# Substitutions in a minibinder against a bacterial dipeptidyl-peptidase SH3 domain

The target was a bacterial dipeptidyl-peptidase SH3 domain-containing protein from Alphaproteobacteria, possibly a single domain of it. Its site was a largely nonpolar stretch of strand, loop and short helix, faced by the second and third helices of an 89-residue binder. All structures and binding changes were computed from predicted interfaces, not measured.

Target sequence: MLAMTGPSVSADPGCLPVRGDLAHIKLAGRYFVPHYAVPMPRALKSGAILRVFGRDDAEVIADLPAGETFNVLDIAGKWSWGQLGEDGAVGYVALSDLEAA

Starting binder: HHKESEEEILREIREFLEAIIEELEELVREEGDEDRETVMRAFNALFYRANRFLLEKAKQSEEAYELAQEFFIRFREIYERFFARRSSQ

This is the structural model for those sequences.
């Protein structure tokens, strides 16, 4: 696995909301990327699963607590990409596992 | 020597981004206690336009890169002022 380019000696890749050319706006001034996103908070349904990629057969990172906030940064197809809470794990969650706004 | 061209680029960047800032501030003021998801989607659309414009312009000079960074920090400050507190409210 190749390390991410661009960021300096960052500590925690699993909780750093940066993906290719996109980052959470909170990282402006610290990480330079072409695009920044504002999070859209959504509550997690029971049984939500955090995955490495937006696919049903993707490796599972974690089972997520119901009722907690998933901060959505991007949506593609049936998948969202975002961060659990303000500083939690980053990854993909199925849109069907998110409560409606 | 591209002093005049660089000055025009910086002026264009400043004018465009200040207009985006004004739209963001007005959007947030006008929406008051309206549907926050609608406001966030509009915010993201304006943010995307700013990102795309800066990507094209900031590559043309070092001063343009610095100005772009300043504006992303201002965008972050608007986000933090308006949206960061809502998770508990």

The site centred on target residues H24 to R42. Substitutions always refer to the binder. Each design was made from, and compared with, the best so far, called the reference, which was initially the starting binder.

## 1. Y65I

Binder Y65, in helix 3, only grazed target F32. The Y65I variant was predicted to be less able to bind the target and was dropped. It could not be placed reliably on the target, and so marginal an original contact does little to explain the loss.

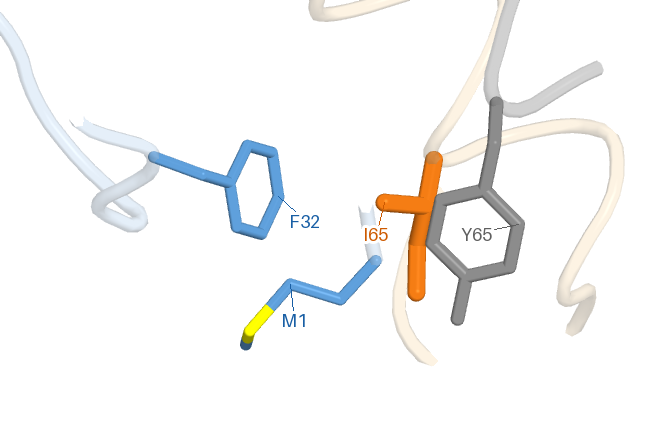
Y65I near target M1 and F32, with the old side chain gray, the new one orange and target residues blue. Throughout, dashed lines are the polar contacts of just the one model drawn; the text follows the consensus of the predictions, so the two can differ.

## 2. M40V and R76E

Binder M40, in helix 2, lay against target M40 and P41. Binder R76, in helix 3, touched target I25, K26 and A28 and hydrogen-bonded to the A28 backbone. The variant's modelled hold was weaker, and the reference stood. Its placement was uncertain. Valine has less reach than methionine and glutamate cannot donate arginine's hydrogen bond, so either could have contributed.

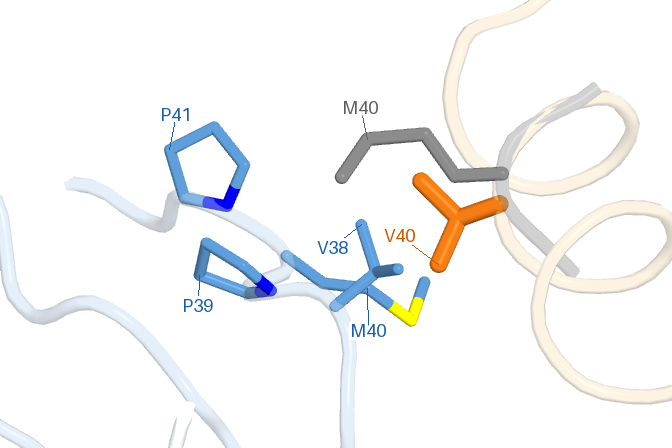
M40V, overlaid on the earlier pose, near target V38, P39, M40 and P41.

## 3. F47L and R76L

Binder F47, in helix 2, contacted target I25 and Y36, while R76 lay along target I25, K26 and A28. Together the substitutions left predicted affinity about the same, and neither was kept. L47 met target Y36 and A37, and binder F75 gained target V38. L76 kept arginine's neighbours without its hydrogen bond, suggesting that nonpolar contact matters here, although opposing effects may have cancelled.

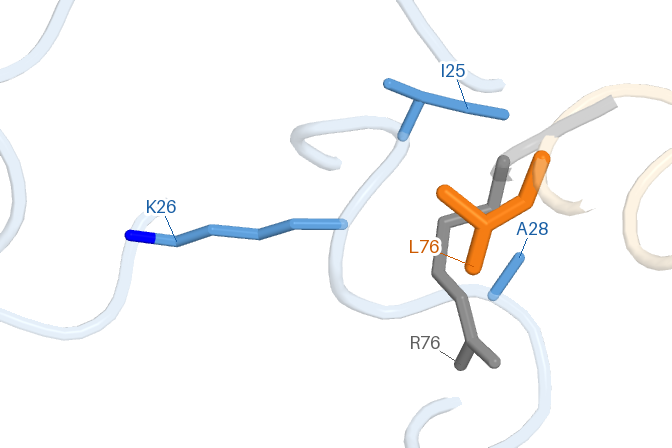
R76L beside target I25, K26 and A28.

## 4. L55Y and A58G

In helix 2, binder L55 rested on target P34, and A58 had no persistent contact. The variant was predicted to be the better binder and became the reference. Y55 still met P34, while G58 made no steady contact. Elsewhere, binder E37 gained a salt bridge to target R42, although binder R41 also approached that like charge. An aromatic ring against proline may have helped, but neither substitution was tested alone.

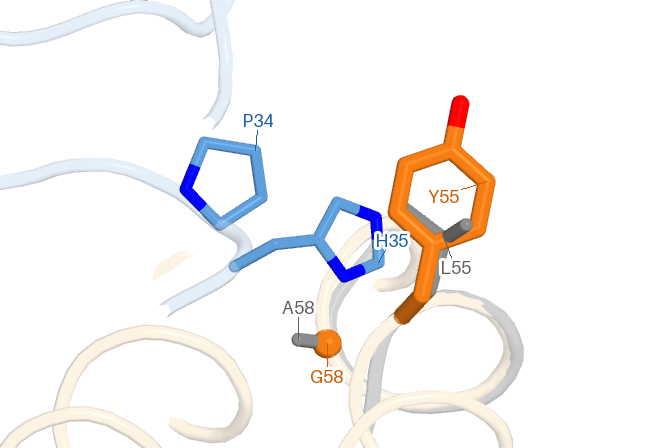
L55Y and A58G near target P34 and H35, with the old binder overlaid on the new pose.

## 5. Q69P and R76P

In helix 3, binder Q69 touched target F32, and R76 contacted target I25, K26 and A28. With both prolines, the binder appeared in the model to bind far less tightly, and they were discarded. No dependable pose emerged. Proline lacks the amide hydrogen that helices need, so this helix was probably distorted.

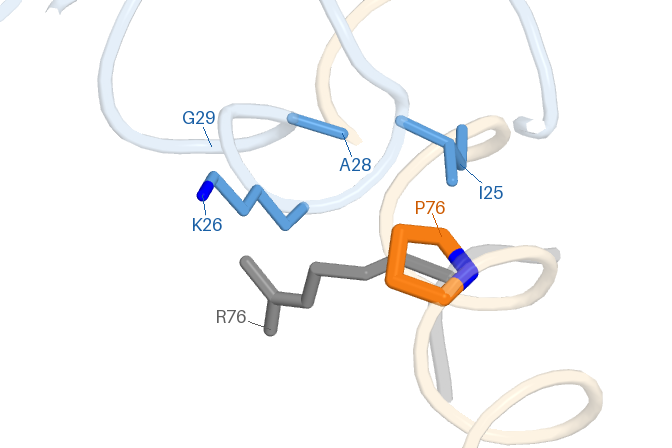
R76P, overlaid on the earlier pose, near target I25, K26, A28 and G29.

## 6. F72L and Y79M

In helix 3, binder F72 lay against target Y36, and Y79 against target I25, V38 and P39. The variant was predicted to be much less able to bind and was set aside. Its position was unresolved. Both replacements were hydrophobic, suggesting that ring shape or size mattered at one or both positions.

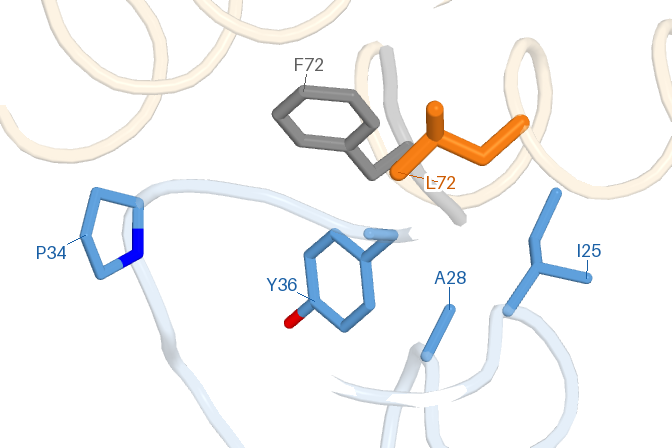
F72L near target I25, A28, P34 and Y36.

## 7. F75Y and Y79F

Binder F75, in helix 3, brushed target I25, while Y79 covered target I25, V38 and P39. The computed hold was far weaker, so the reference remained. No reliable interface was obtained, although both rings were preserved. Adding a hydroxyl at 75 or removing one at 79 may have been costly, but the contacts do not say which.

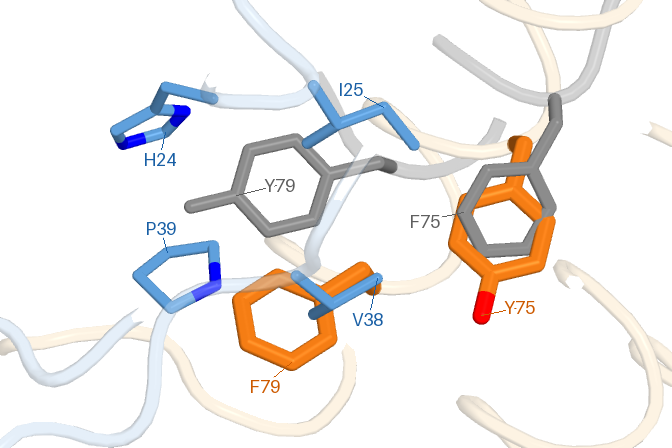
Y79F and F75Y near target H24, I25, V38 and P39.

## 8. N51S

Binder N51, in helix 2, touched target H35 and hydrogen-bonded to the backbone of target Y36. N51S increased predicted affinity and was carried forward. S51 bonded instead to the backbone of target P34, and binder R52 gained contact with H35. The smaller side chain may have let the helix settle against the strand while still satisfying a backbone group.

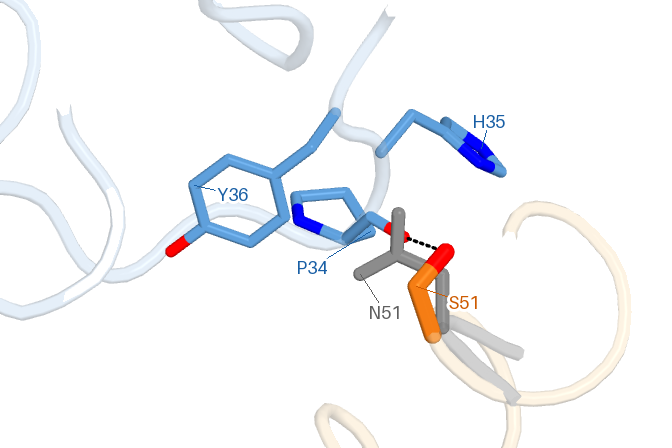
N51S near target P34, H35 and Y36, with the old binder overlaid on the new pose.

## 9. E37K and Y55L

In helix 2, binder E37 touched target M40, and Y55 now spanned target F32, V33 and P34. Of the two designs, the reference was by far the better predicted binder and was retained. The variant had no trustworthy pose. Lysine may have been repelled by target R42, and leucine may have covered less of the loop.

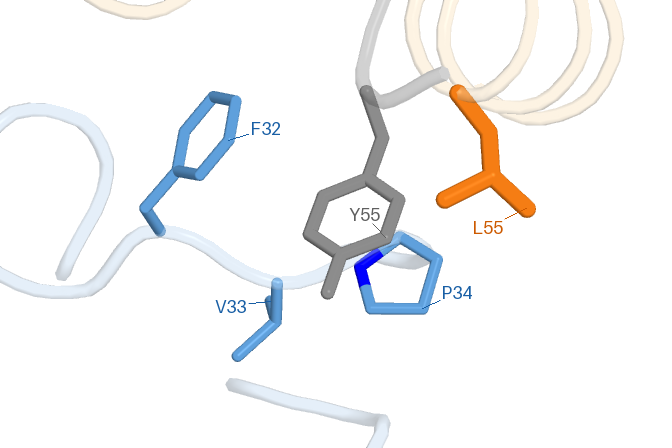
Y55L, overlaid on the earlier pose, near target F32, V33 and P34.

## 10. E37D and Y79I

Binder E37 contacted target M40, and Y79 contacted target I25, V38 and P39. With E37D and Y79I, the binder was predicted to bind far less tightly, and the pair was rejected. Its placement was uncertain. Aspartate keeps the charge with less reach, and isoleucine lacks tyrosine's ring and hydroxyl, so either could have been responsible.

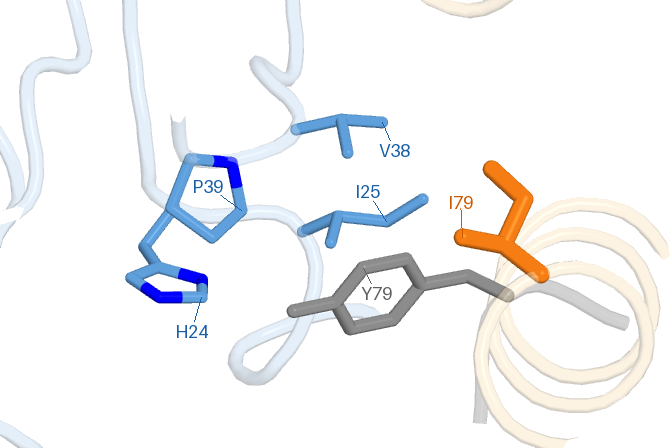
Y79I near target H24, I25, V38 and P39.

## 11. F43L and Q69I

Binder F43, in helix 2, rested against target V38, while Q69 only skimmed target G29 and F32. The variant was predicted to be better able to bind and became the reference. I69 settled against F32, and L43 only grazed V38. Binder F47 shifted from target Y36 to V38, F72 gained target A28, and S51 exchanged its bond to target P34 for contact with Y36. A nonpolar partner for F32 plausibly helped, though the substitutions were not separated.

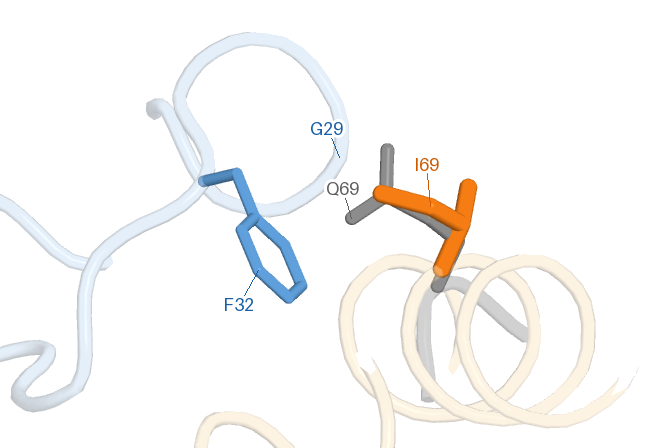
Q69I beside target G29 and F32.

## 12. E37A and Y55R

Binder E37 now touched target M40 and formed a salt bridge with target R42, while Y55 covered target F32, V33 and P34. The modelled hold was much weaker, and neither substitution was kept. The variant could not be positioned reliably. Alanine cannot form the salt bridge, and arginine may suit the nonpolar loop poorly.

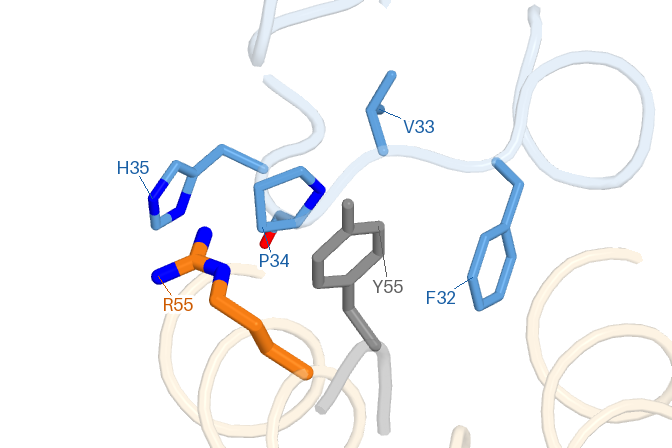
Y55R, overlaid on the earlier pose, near target F32, V33, P34 and H35.

## 13. E37K

Binder E37, which touched target M40 and paired with target R42, was here replaced alone. E37K greatly decreased predicted affinity and was dropped. K37 made no lasting contact. Binder M40 lost target M40, and binder N44 lost its hydrogen bond to the target V38 backbone, although I69 gained target G29. Reversing the charge near R42 probably loosened this end of helix 2.

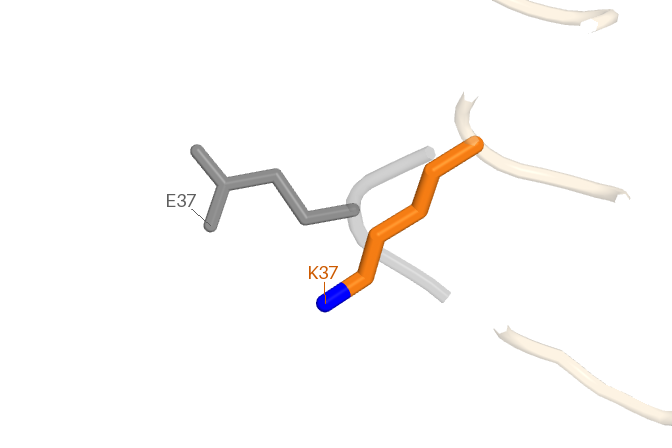
E37K, with the old binder overlaid on the new pose and no target residue close enough to be drawn.

## 14. D33E and F47L

Binder D33, in a loop, had no regular target contact, and F47 touched target I25 and V38. The variant was the better predicted binder and replaced the reference. E33 likewise made no steady contact, while L47 met target I25, Y36 and A37. Among other shifts, binder L43 regained target V38 and E37 reached target A101, while R52 lost a backbone hydrogen bond to target P34. Leucine may have fitted the strand better, but an indirect effect of D33E cannot be excluded.

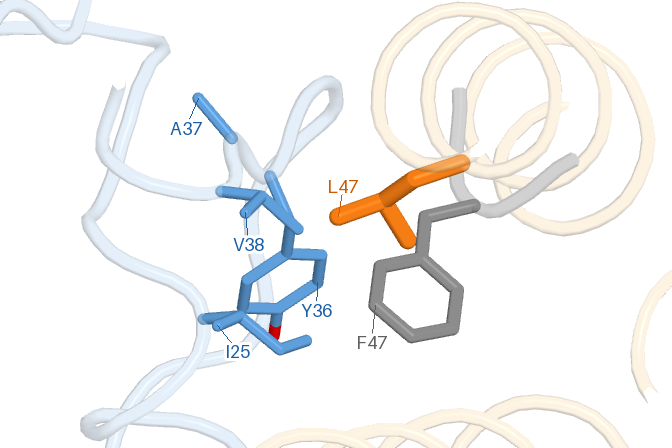
F47L near target I25, Y36, A37 and V38.

## 15. F72Y and I73Q

In helix 3, binder F72 contacted target F32 and Y36, and I73 lay against target G29. With these substitutions the binder was expected to bind less tightly, so the reference stood. Y72 touched target A28 and Y36 but not F32, and Q73 had no steady partner. Binder L43 and A68 lost contacts, while Y79 gained a hydrogen bond to the target P39 backbone. The added polarity probably suited this nonpolar patch poorly.

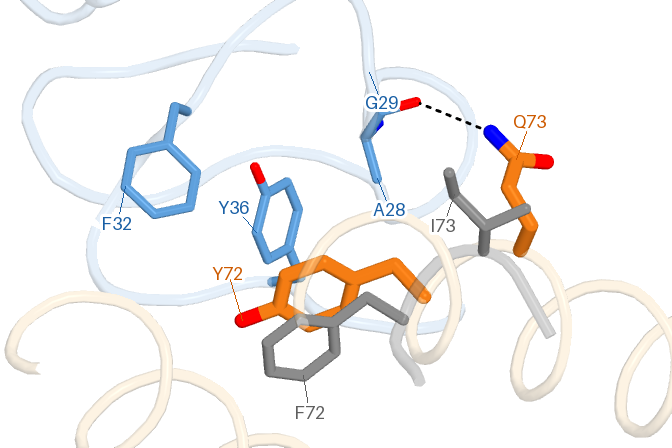
F72Y and I73Q near target A28, G29, F32 and Y36.

## 16. E37A

Binder E37 formed a salt bridge with target R42 and touched target A101. The E37A variant was predicted to be less able to bind and was not kept. A37 only brushed target M40, while binder Y48 lost target H35 and Y55 lost target F32. Removing the charge appeared less costly than reversing it had been in an earlier reference, consistent with an attraction to R42.

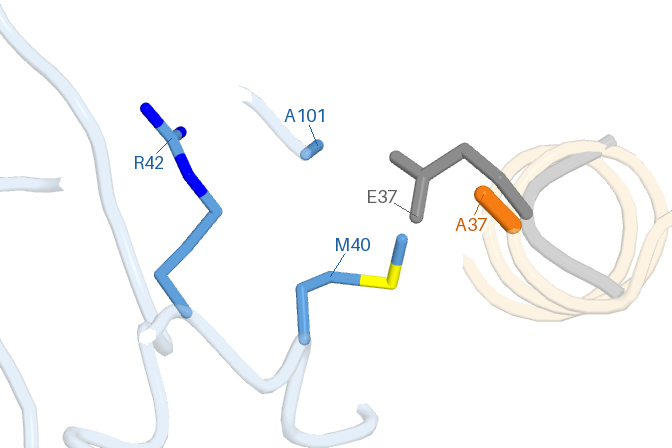
E37A near target M40, R42 and A101.

## Final design and target preferences

Design 14 was the best overall, carrying D33E, F43L, F47L, N51S, L55Y, A58G and Q69I. Its interface was modelled with confidence, and it was predicted to bind far better than the starting binder.

Final binder: HHKESEEEILREIREFLEAIIEELEELVREEGEEDRETVMRALNALLYRASRFLYEKGKQSEEAYELAIEFFIRFREIYERFFARRSSQ

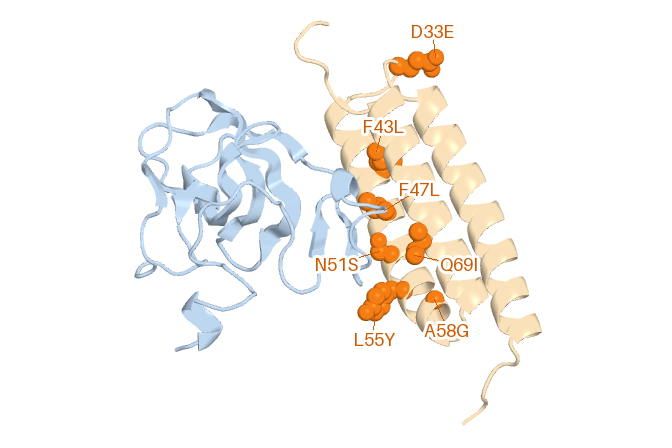
The final complex, with the target pale blue, the binder pale orange and side chains that differ from the start as orange spheres.

The clearest preferences, from single substitutions, were for glutamate at binder position 37, opposite target R42, and serine at 51, beside the target P34 to Y36 backbone. Tyrosine was also preferred to isoleucine at 65, near target F32.

Less directly, from paired substitutions, the predictions favored nonpolar cover of the site. Binder L43 and L47 lay over target I25 and Y36 to V38, Y55 over target F32 to P34, and I69, F72 and I73 over target G29, F32 and Y36. Binder Y79 covered target I25, V38 and P39, and every design replacing it fared far worse. Binder N44 and R76 supplied hydrogen bonds to the target backbone, though leucine at 76 was tolerated alongside F47L.

The predictions argued against lysine or alanine at 37, prolines in helix 3, added polarity at 72 and 73 together, and giving up the tyrosines at 55 and 79.